# A minibinder for a CDI immunity protein, one side chain at a time

Let's begin with a methionine. It sits on a helix of our target, with a tyrosine about a turn before it and a histidine next door, and it offers a flexible, greasy surface. The target is a CDI immunity protein domain-containing protein from Betaproteobacteria, possibly just one domain of it, and its partner was a 63-residue minibinder.

Here is the target: MESSQRLLYWVLMHVVAPYFDDPLDHWLKHILAPSPGFGGDPGWEVECINDEEGEHYRVWADPDVSGLNPCVAVYDAGAFRRAARETLLALGASFPEKMAEIEGVLRKYGL

And here is the starting design: QSRARRRAEAFIRTIEFYARRFGEDPLEAIEEFVDSYARVYGDSDPELVDYLYELADEYRRRQ

Modelled complex:
Amino acid sequence: MESSQRLLYWVLMHVVAPYFDDPLDHWLKHILAPSPGFGGDPGWEVECINDEEGEHYRVWADPDVSGLNPCVAVYDAGAFRRAARETLLALGASFPEKMAEIEGVLRKYGL
Amino acid sequence: QSRARRRAEAFIRTIEFYARRFGEDPLEAIEEFVDSYARVYGDSDPELVDYLYELADEYRRRQ
Repeated sequence: MESSQRLLYWVLMHVVAPYFDDPLDHWLKHILAPSPGFGGDPGWEVECINDEEGEHYRVWADPDVSGLNPCVAVYDAGAFRRAARETLLALGASFPEKMAEIEGVLRKYGL
Repeated sequence: QSRARRRAEAFIRTIEFYARRFGEDPLEAIEEFVDSYARVYGDSDPELVDYLYELADEYRRRQ
């Protein structure tokens, strides 16, 4: 349980940090909508799946960089979206000039 | 400040948040991450790795 949450937050932190100077929606649109999988440095992948079982997220982190075990898991939409909100707000607190943009993407994606 | 440095700052801040969320020492988490990242990406993204080490050292000095 705790290990599963570590994977989620690890990946979300690495989704946002490398692209923080870019428009956040440029990357979030590939994460928060059905996709064949989207990933990046330092070795992560997120796939948003919306099927008969509803919206859920498959998340992977390269174990060589993350040291995580398990290095892959599936999360329901509520758990994933709540973690994304927390990560964005934490970064907004550290970088207040981004807060207005962060609030905009929270509204857009229902976070 | 440079784009690479802002990205490195964002990494440090997110690792700090992650560590505190799970009751871990932020400095230990930062140092462990930077060493792992440098091992894998030190050749492909040396500017980012250099800033990560610089910011980790700065974080250590503030403790």

Every structure and outcome I'll describe was predicted by a model, and no binding was tested at the bench.

That methionine is the target's Met13. At the start, the binder's first helix ran past it, reaching from the target's Asp21 and Phe95 to its Tyr9 and Arg6. The second helix met the target's His14, Pro42 and Val65. A script chose the changes, and each mutant was built on the best design so far and compared with it.

## p.Glu24Asp

Shortening this acid in the binder's loop gave a mutant that ranked better, and it became the best design so far. Both glutamate and aspartate formed a salt bridge with the target's Arg6. Elsewhere, the binder's Arg3 settled against the target's Asp21, while the binder's Tyr41 gained contact with the target's Asp41 but lost a hydrogen bond to its Pro42 backbone. Perhaps the shorter acid held the bridge with less flexibility to give up.

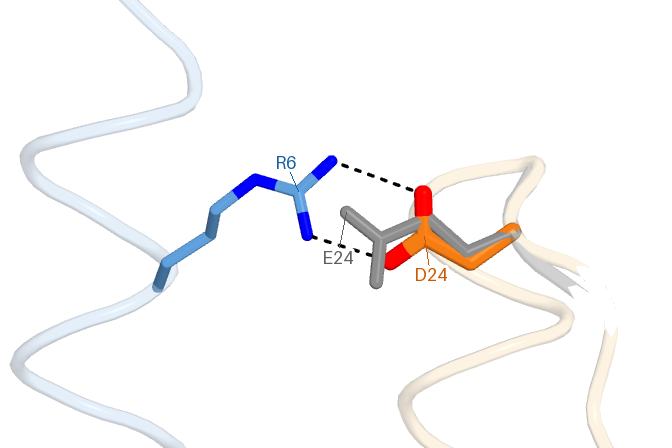
The p.Glu24Asp change beside Arg6, with the old side chain in gray, the new one in orange and target residues in blue. Here and below, any dashes link polar atoms that lie close in one sampled model; the text goes by what most predictions agree on, which may be fewer bonds.

## p.Phe22Tyr

The calculation disfavored this added hydroxyl on the first helix. Phenylalanine had rested against the target's Glu2, Gln5, Arg6 and Tyr9. Tyrosine kept Gln5 and Tyr9, reached Met1 and even hydrogen-bonded to Tyr9, but it left Glu2 and Arg6. The binder's Arg21 also stopped leaning on Tyr9. Apparently the new hydrogen bond didn't repay the disturbed packing.

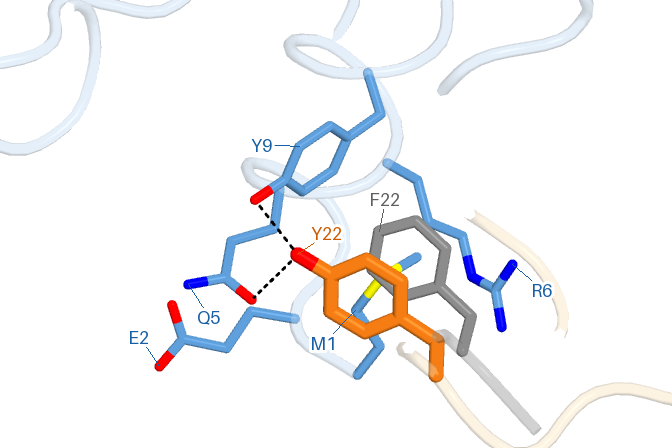
The p.Phe22Tyr change with the target's Met1, Glu2, Gln5, Arg6 and Tyr9.

## p.Tyr41Met

Methionine here, on the second helix, was favored and carried forward. It touched the target's Asp41 and Pro42, just as tyrosine had. Nearby, the binder's Phe33 gained contact with the target's His14, and its Tyr37 with Pro42. The salt bridge to the target's Asp21 passed from the binder's Arg6 to its Arg3. My inference is that a slimmer, flexible side chain let the helix sit closer.

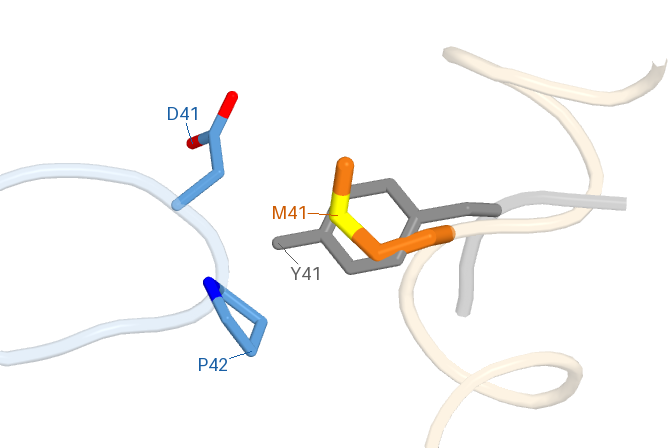
The p.Tyr41Met change with the target's Asp41 and Pro42.

## p.Arg21Asn

This mutant ranked about the same and wasn't kept. From the first helix, arginine had lain against the target's Tyr9, hydrogen-bonded to it and formed a salt bridge with Glu86. Asparagine made no lasting contact. Why was the loss so cheap? Possibly because exposed polar groups are almost as content in water.

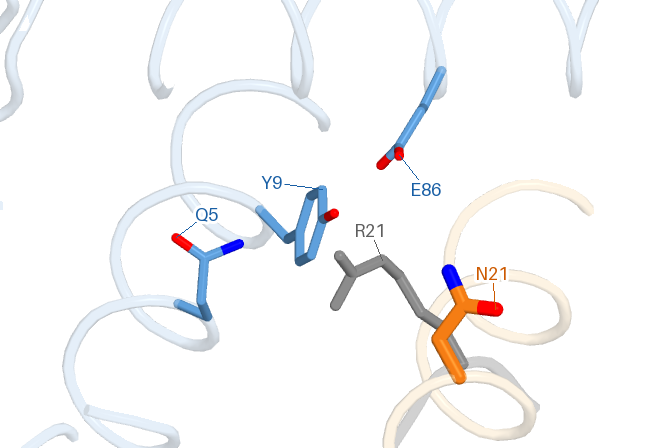
The p.Arg21Asn change with the target's Gln5, Tyr9 and Glu86.

## p.Phe22Arg

With arginine replacing the ring, the design ranked worse. Phenylalanine's contacts with the target's Glu2, Gln5, Arg6 and Tyr9 vanished, and a positive charge now sat near the target's positive Arg6. The binder's Tyr18 also lost the target's Met13. Repulsion probably contributed, but taken with the tyrosine result, this suggests a spot suited to a plain nonpolar ring.

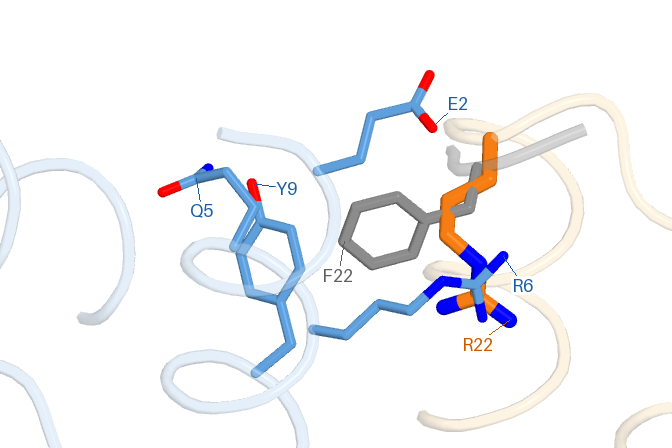
The p.Phe22Arg change with the target's Glu2, Gln5, Arg6 and Tyr9.

## p.Val40Gly

Removing this side chain from the second helix was disfavored. Valine had nestled against the target's Pro42 and Val65, and glycine held on to neither. Farther off, the binder's Arg6 slipped from the target's Asp21. Glycine both removes hydrophobic surface and tends to loosen helices, so either effect could have been responsible.

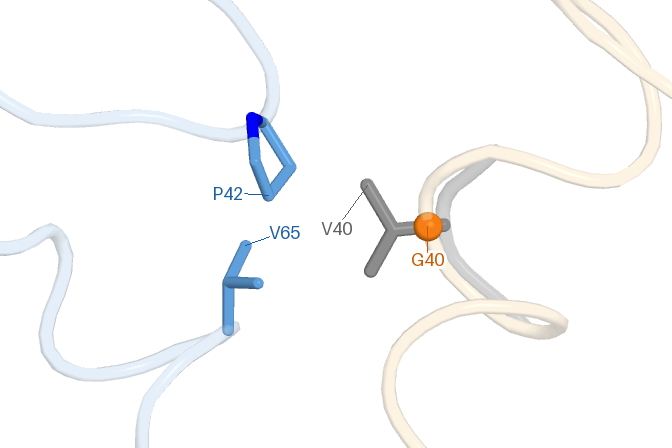
The p.Val40Gly change with the target's Pro42 and Val65.

## p.Arg3Lys

Swapping one positive residue for another near the binder's N-terminus left the ranking essentially unchanged, so arginine stayed. It had formed salt bridges with the target's Asp21 and Asp22. Lysine kept the bridge to Asp22 but only rested against Asp21, which also lost contact with the binder's Arg6. The exact pairing seemed to matter little.

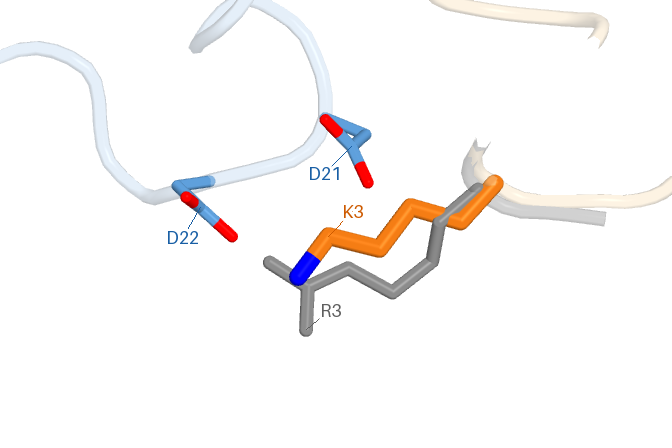
The p.Arg3Lys change with the target's Asp21 and Asp22.

## p.Phe17Leu

Leucine at this first-helix position ranked worse. Phenylalanine had spanned the target's Glu86 and Ala90, whereas leucine reached only Ala90. The binder's Thr14 picked up the target's Leu91, but its Tyr18 lost Thr87 and its Arg6 lost Asp21. Being hydrophobic was apparently not enough, and a broad ring may cover this stretch of helix better.

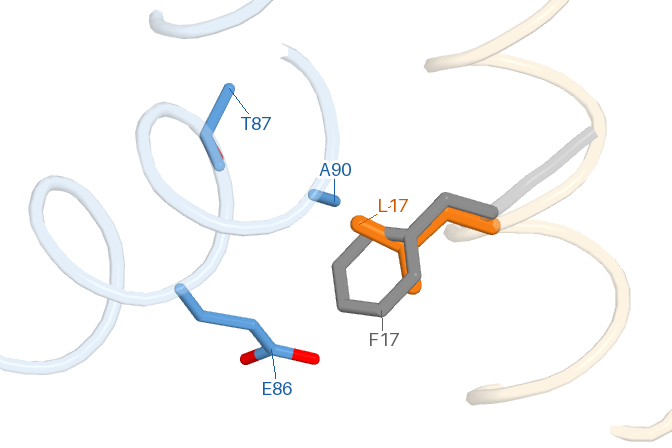
The p.Phe17Leu change with the target's Glu86, Thr87 and Ala90.

## p.Arg21Gln

The calculation had no real preference here, and the change was set aside. Glutamine only grazed the target's Tyr9 and Glu86, giving up arginine's hydrogen bond and salt bridge. That agreed with the asparagine result: these handsome polar contacts seemed to add little to predicted binding.

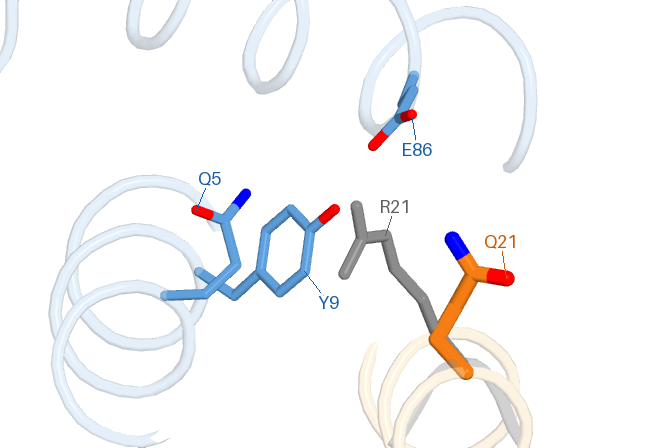
The p.Arg21Gln change with the target's Gln5, Tyr9 and Glu86.

## p.Arg6Lys

Lysine ranked level with the binder's Arg6 and wasn't adopted. It preserved the salt bridge from the first helix to the target's Glu97 but dropped the contact with Asp21. Meanwhile, the binder's Arg39 gained a hydrogen bond to the backbone of the target's Asp64. Either positive side chain appeared to serve.

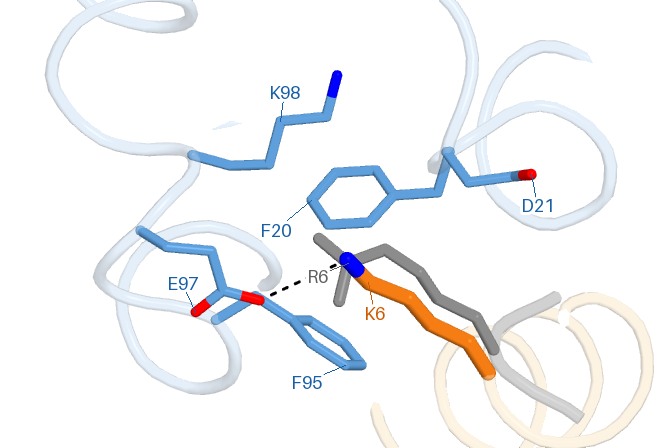
The p.Arg6Lys change with the target's Phe20, Asp21, Phe95, Glu97 and Lys98.

## p.Arg3Phe

Trading the charge for a ring was neither favored nor disfavored, and arginine again remained. Phenylalanine still lay against the target's Asp21, but the salt bridges to Asp21 and Asp22 were gone. Together with lysine, that suggests a tolerant edge of the interface, where charge was optional.

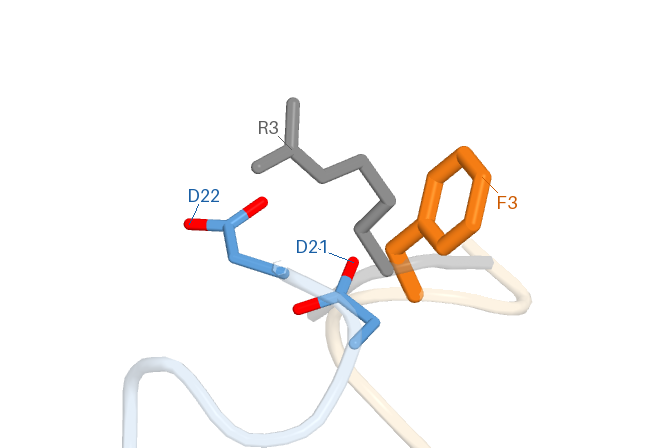
The p.Arg3Phe change with the target's Asp21 and Asp22.

## p.Phe17Asp

This mutant ranked worse than the best design so far. Like leucine, aspartate kept the target's Ala90 and lost Glu86. The binder's Arg21 moved off the target's Tyr9 and against Glu86, and its Arg39 found the Asp64 backbone. An acid near Glu86 may be unwelcome, but what both substitutions shared was the missing ring.

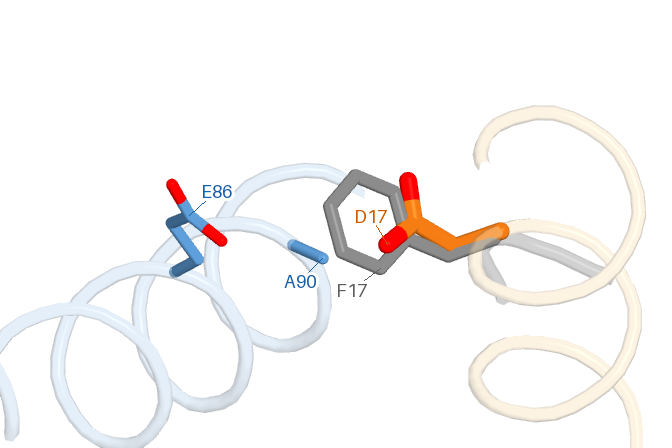
The p.Phe17Asp change with the target's Glu86 and Ala90.

## p.Thr14Leu

The calculation favored leucine in the middle of the first helix, and this mutant became the best design so far. Threonine had touched only the target's Met13, while leucine also reached Thr87 and Leu91. The binder's Tyr18 gave up its packing against Thr87 and a hydrogen bond to the target's Tyr9 backbone. Leucine probably filled a hydrophobic hollow between target helices, and it is also a better helix former.

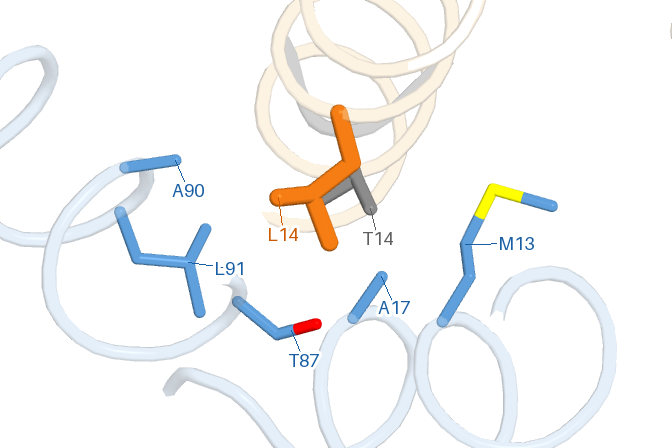
The p.Thr14Leu change with the target's Met13, Ala17, Thr87, Ala90 and Leu91.

## p.Leu14Phe

Going larger still ranked worse, so leucine stayed. Phenylalanine kept the target's Met13, Thr87 and Leu91 and added Val16, Ala17 and Ala90. Around it, though, the binder's Ala10 lost the target's Phe20 and its Tyr18 lost Met13, while its Arg6 gained Phe20 and its Arg21 leaned on Glu86. I'd infer that the ring overfilled the hollow and displaced its neighbors. Touching more needn't mean fitting better.

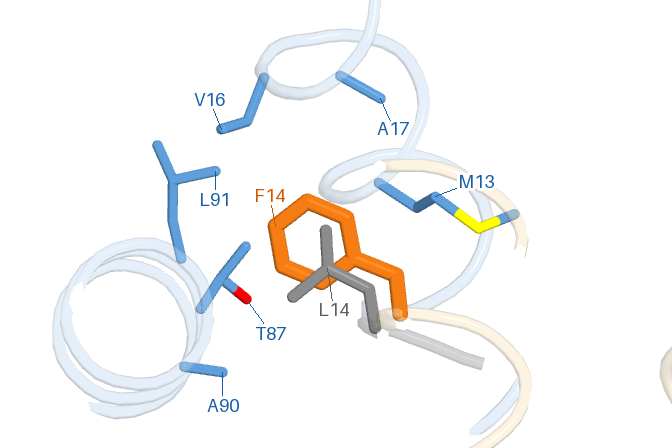
The p.Leu14Phe change with the target's Met13, Val16, Ala17, Thr87, Ala90 and Leu91.

## p.Ser36Asp

An acid at this second-helix position hardly moved the ranking and wasn't kept. Serine had hydrogen-bonded to the backbone of the target's Val65, whereas aspartate just brushed that residue. The bond seemed dispensable.

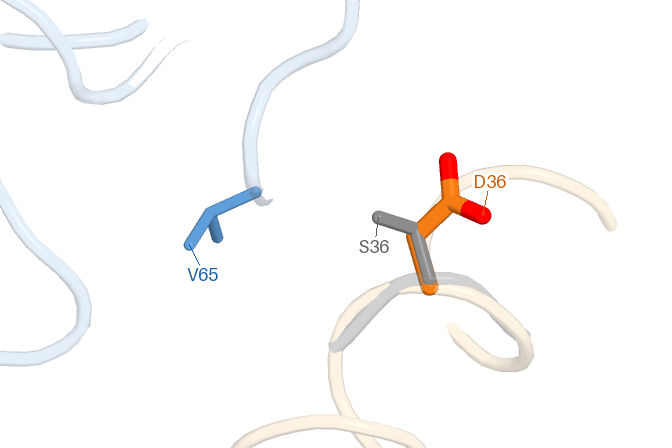
The p.Ser36Asp change with the target's Val65.

## p.Phe33Ser

Serine here was disfavored by the calculation. From the second helix, phenylalanine had covered the target's Met13 and His14, and serine made no persistent contact. The binder's Tyr37 picked up His14, evidently without making up the difference. A small polar side chain likely left that surface poorly covered, and it may also have weakened the binder's own core.

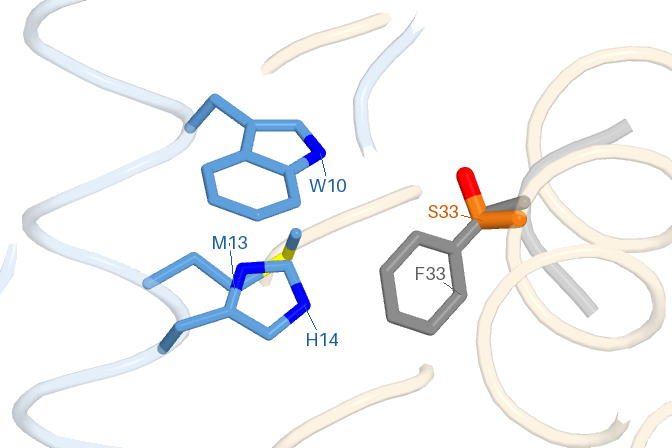
The p.Phe33Ser change with the target's Trp10, Met13 and His14.

## p.Tyr18Thr

This first-helix mutant ranked about the same, and tyrosine was retained. Threonine kept the target's Met13 but lost the Tyr9 contact and the hydrogen bond to Thr87. At the same time, the binder's Leu14 spread onto the target's Val16 and Ala90, and its Arg6 reached Phe20. Those gains may have offset the missing ring.

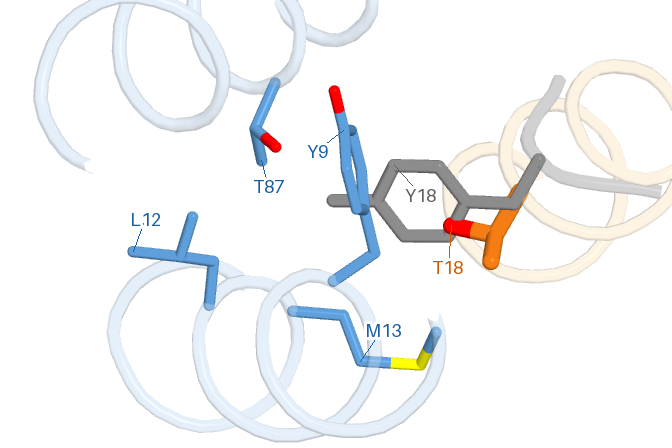
The p.Tyr18Thr change with the target's Tyr9, Leu12, Met13 and Thr87.

## The design and its site

The overall best was p.Thr14Leu + p.Glu24Asp + p.Tyr41Met. It ranked far better than the starting design, and its interface was predicted with confidence.

Here is its sequence: QSRARRRAEAFIRLIEFYARRFGDDPLEAIEEFVDSYARVMGDSDPELVDYLYELADEYRRRQ

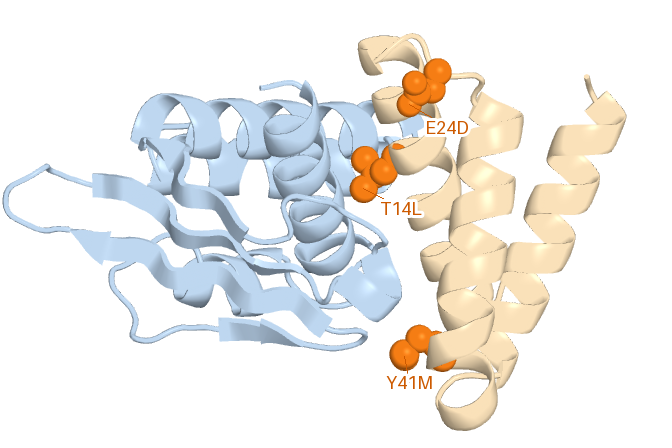
The whole final complex, with the target in pale blue, the binder in pale orange and the side chains that differ from the start as orange spheres.

So what does this target want? The predictions favored well-fitted nonpolar side chains around its Met13. At binder position 14, that meant leucine, reaching toward the target's Thr87 and Leu91. They favored phenylalanine at binder position 17 over the target's Ala90, at 22 beside its Arg6 and Tyr9, and at 33 against its Met13 and His14.

Along the target's loops, they favored valine at binder position 40, against Pro42 and Val65, and methionine over tyrosine at 41. Facing the target's Arg6, they preferred the shorter acid at binder position 24.

Binder positions 3, 6, 18, 21 and 36 tolerated the individual changes tried, even when salt bridges or hydrogen bonds disappeared. The binder's Arg7, Ala10 and Phe11 also met the target, around its Ala17 and Pro18, but were never varied.

As for what to avoid, the predictions argued against overfilling binder position 14, adding a hydroxyl or positive charge at 22, and shrinking 17, 33 or 40. Above all, they favored side chains of the right size and shape over extra polar contacts.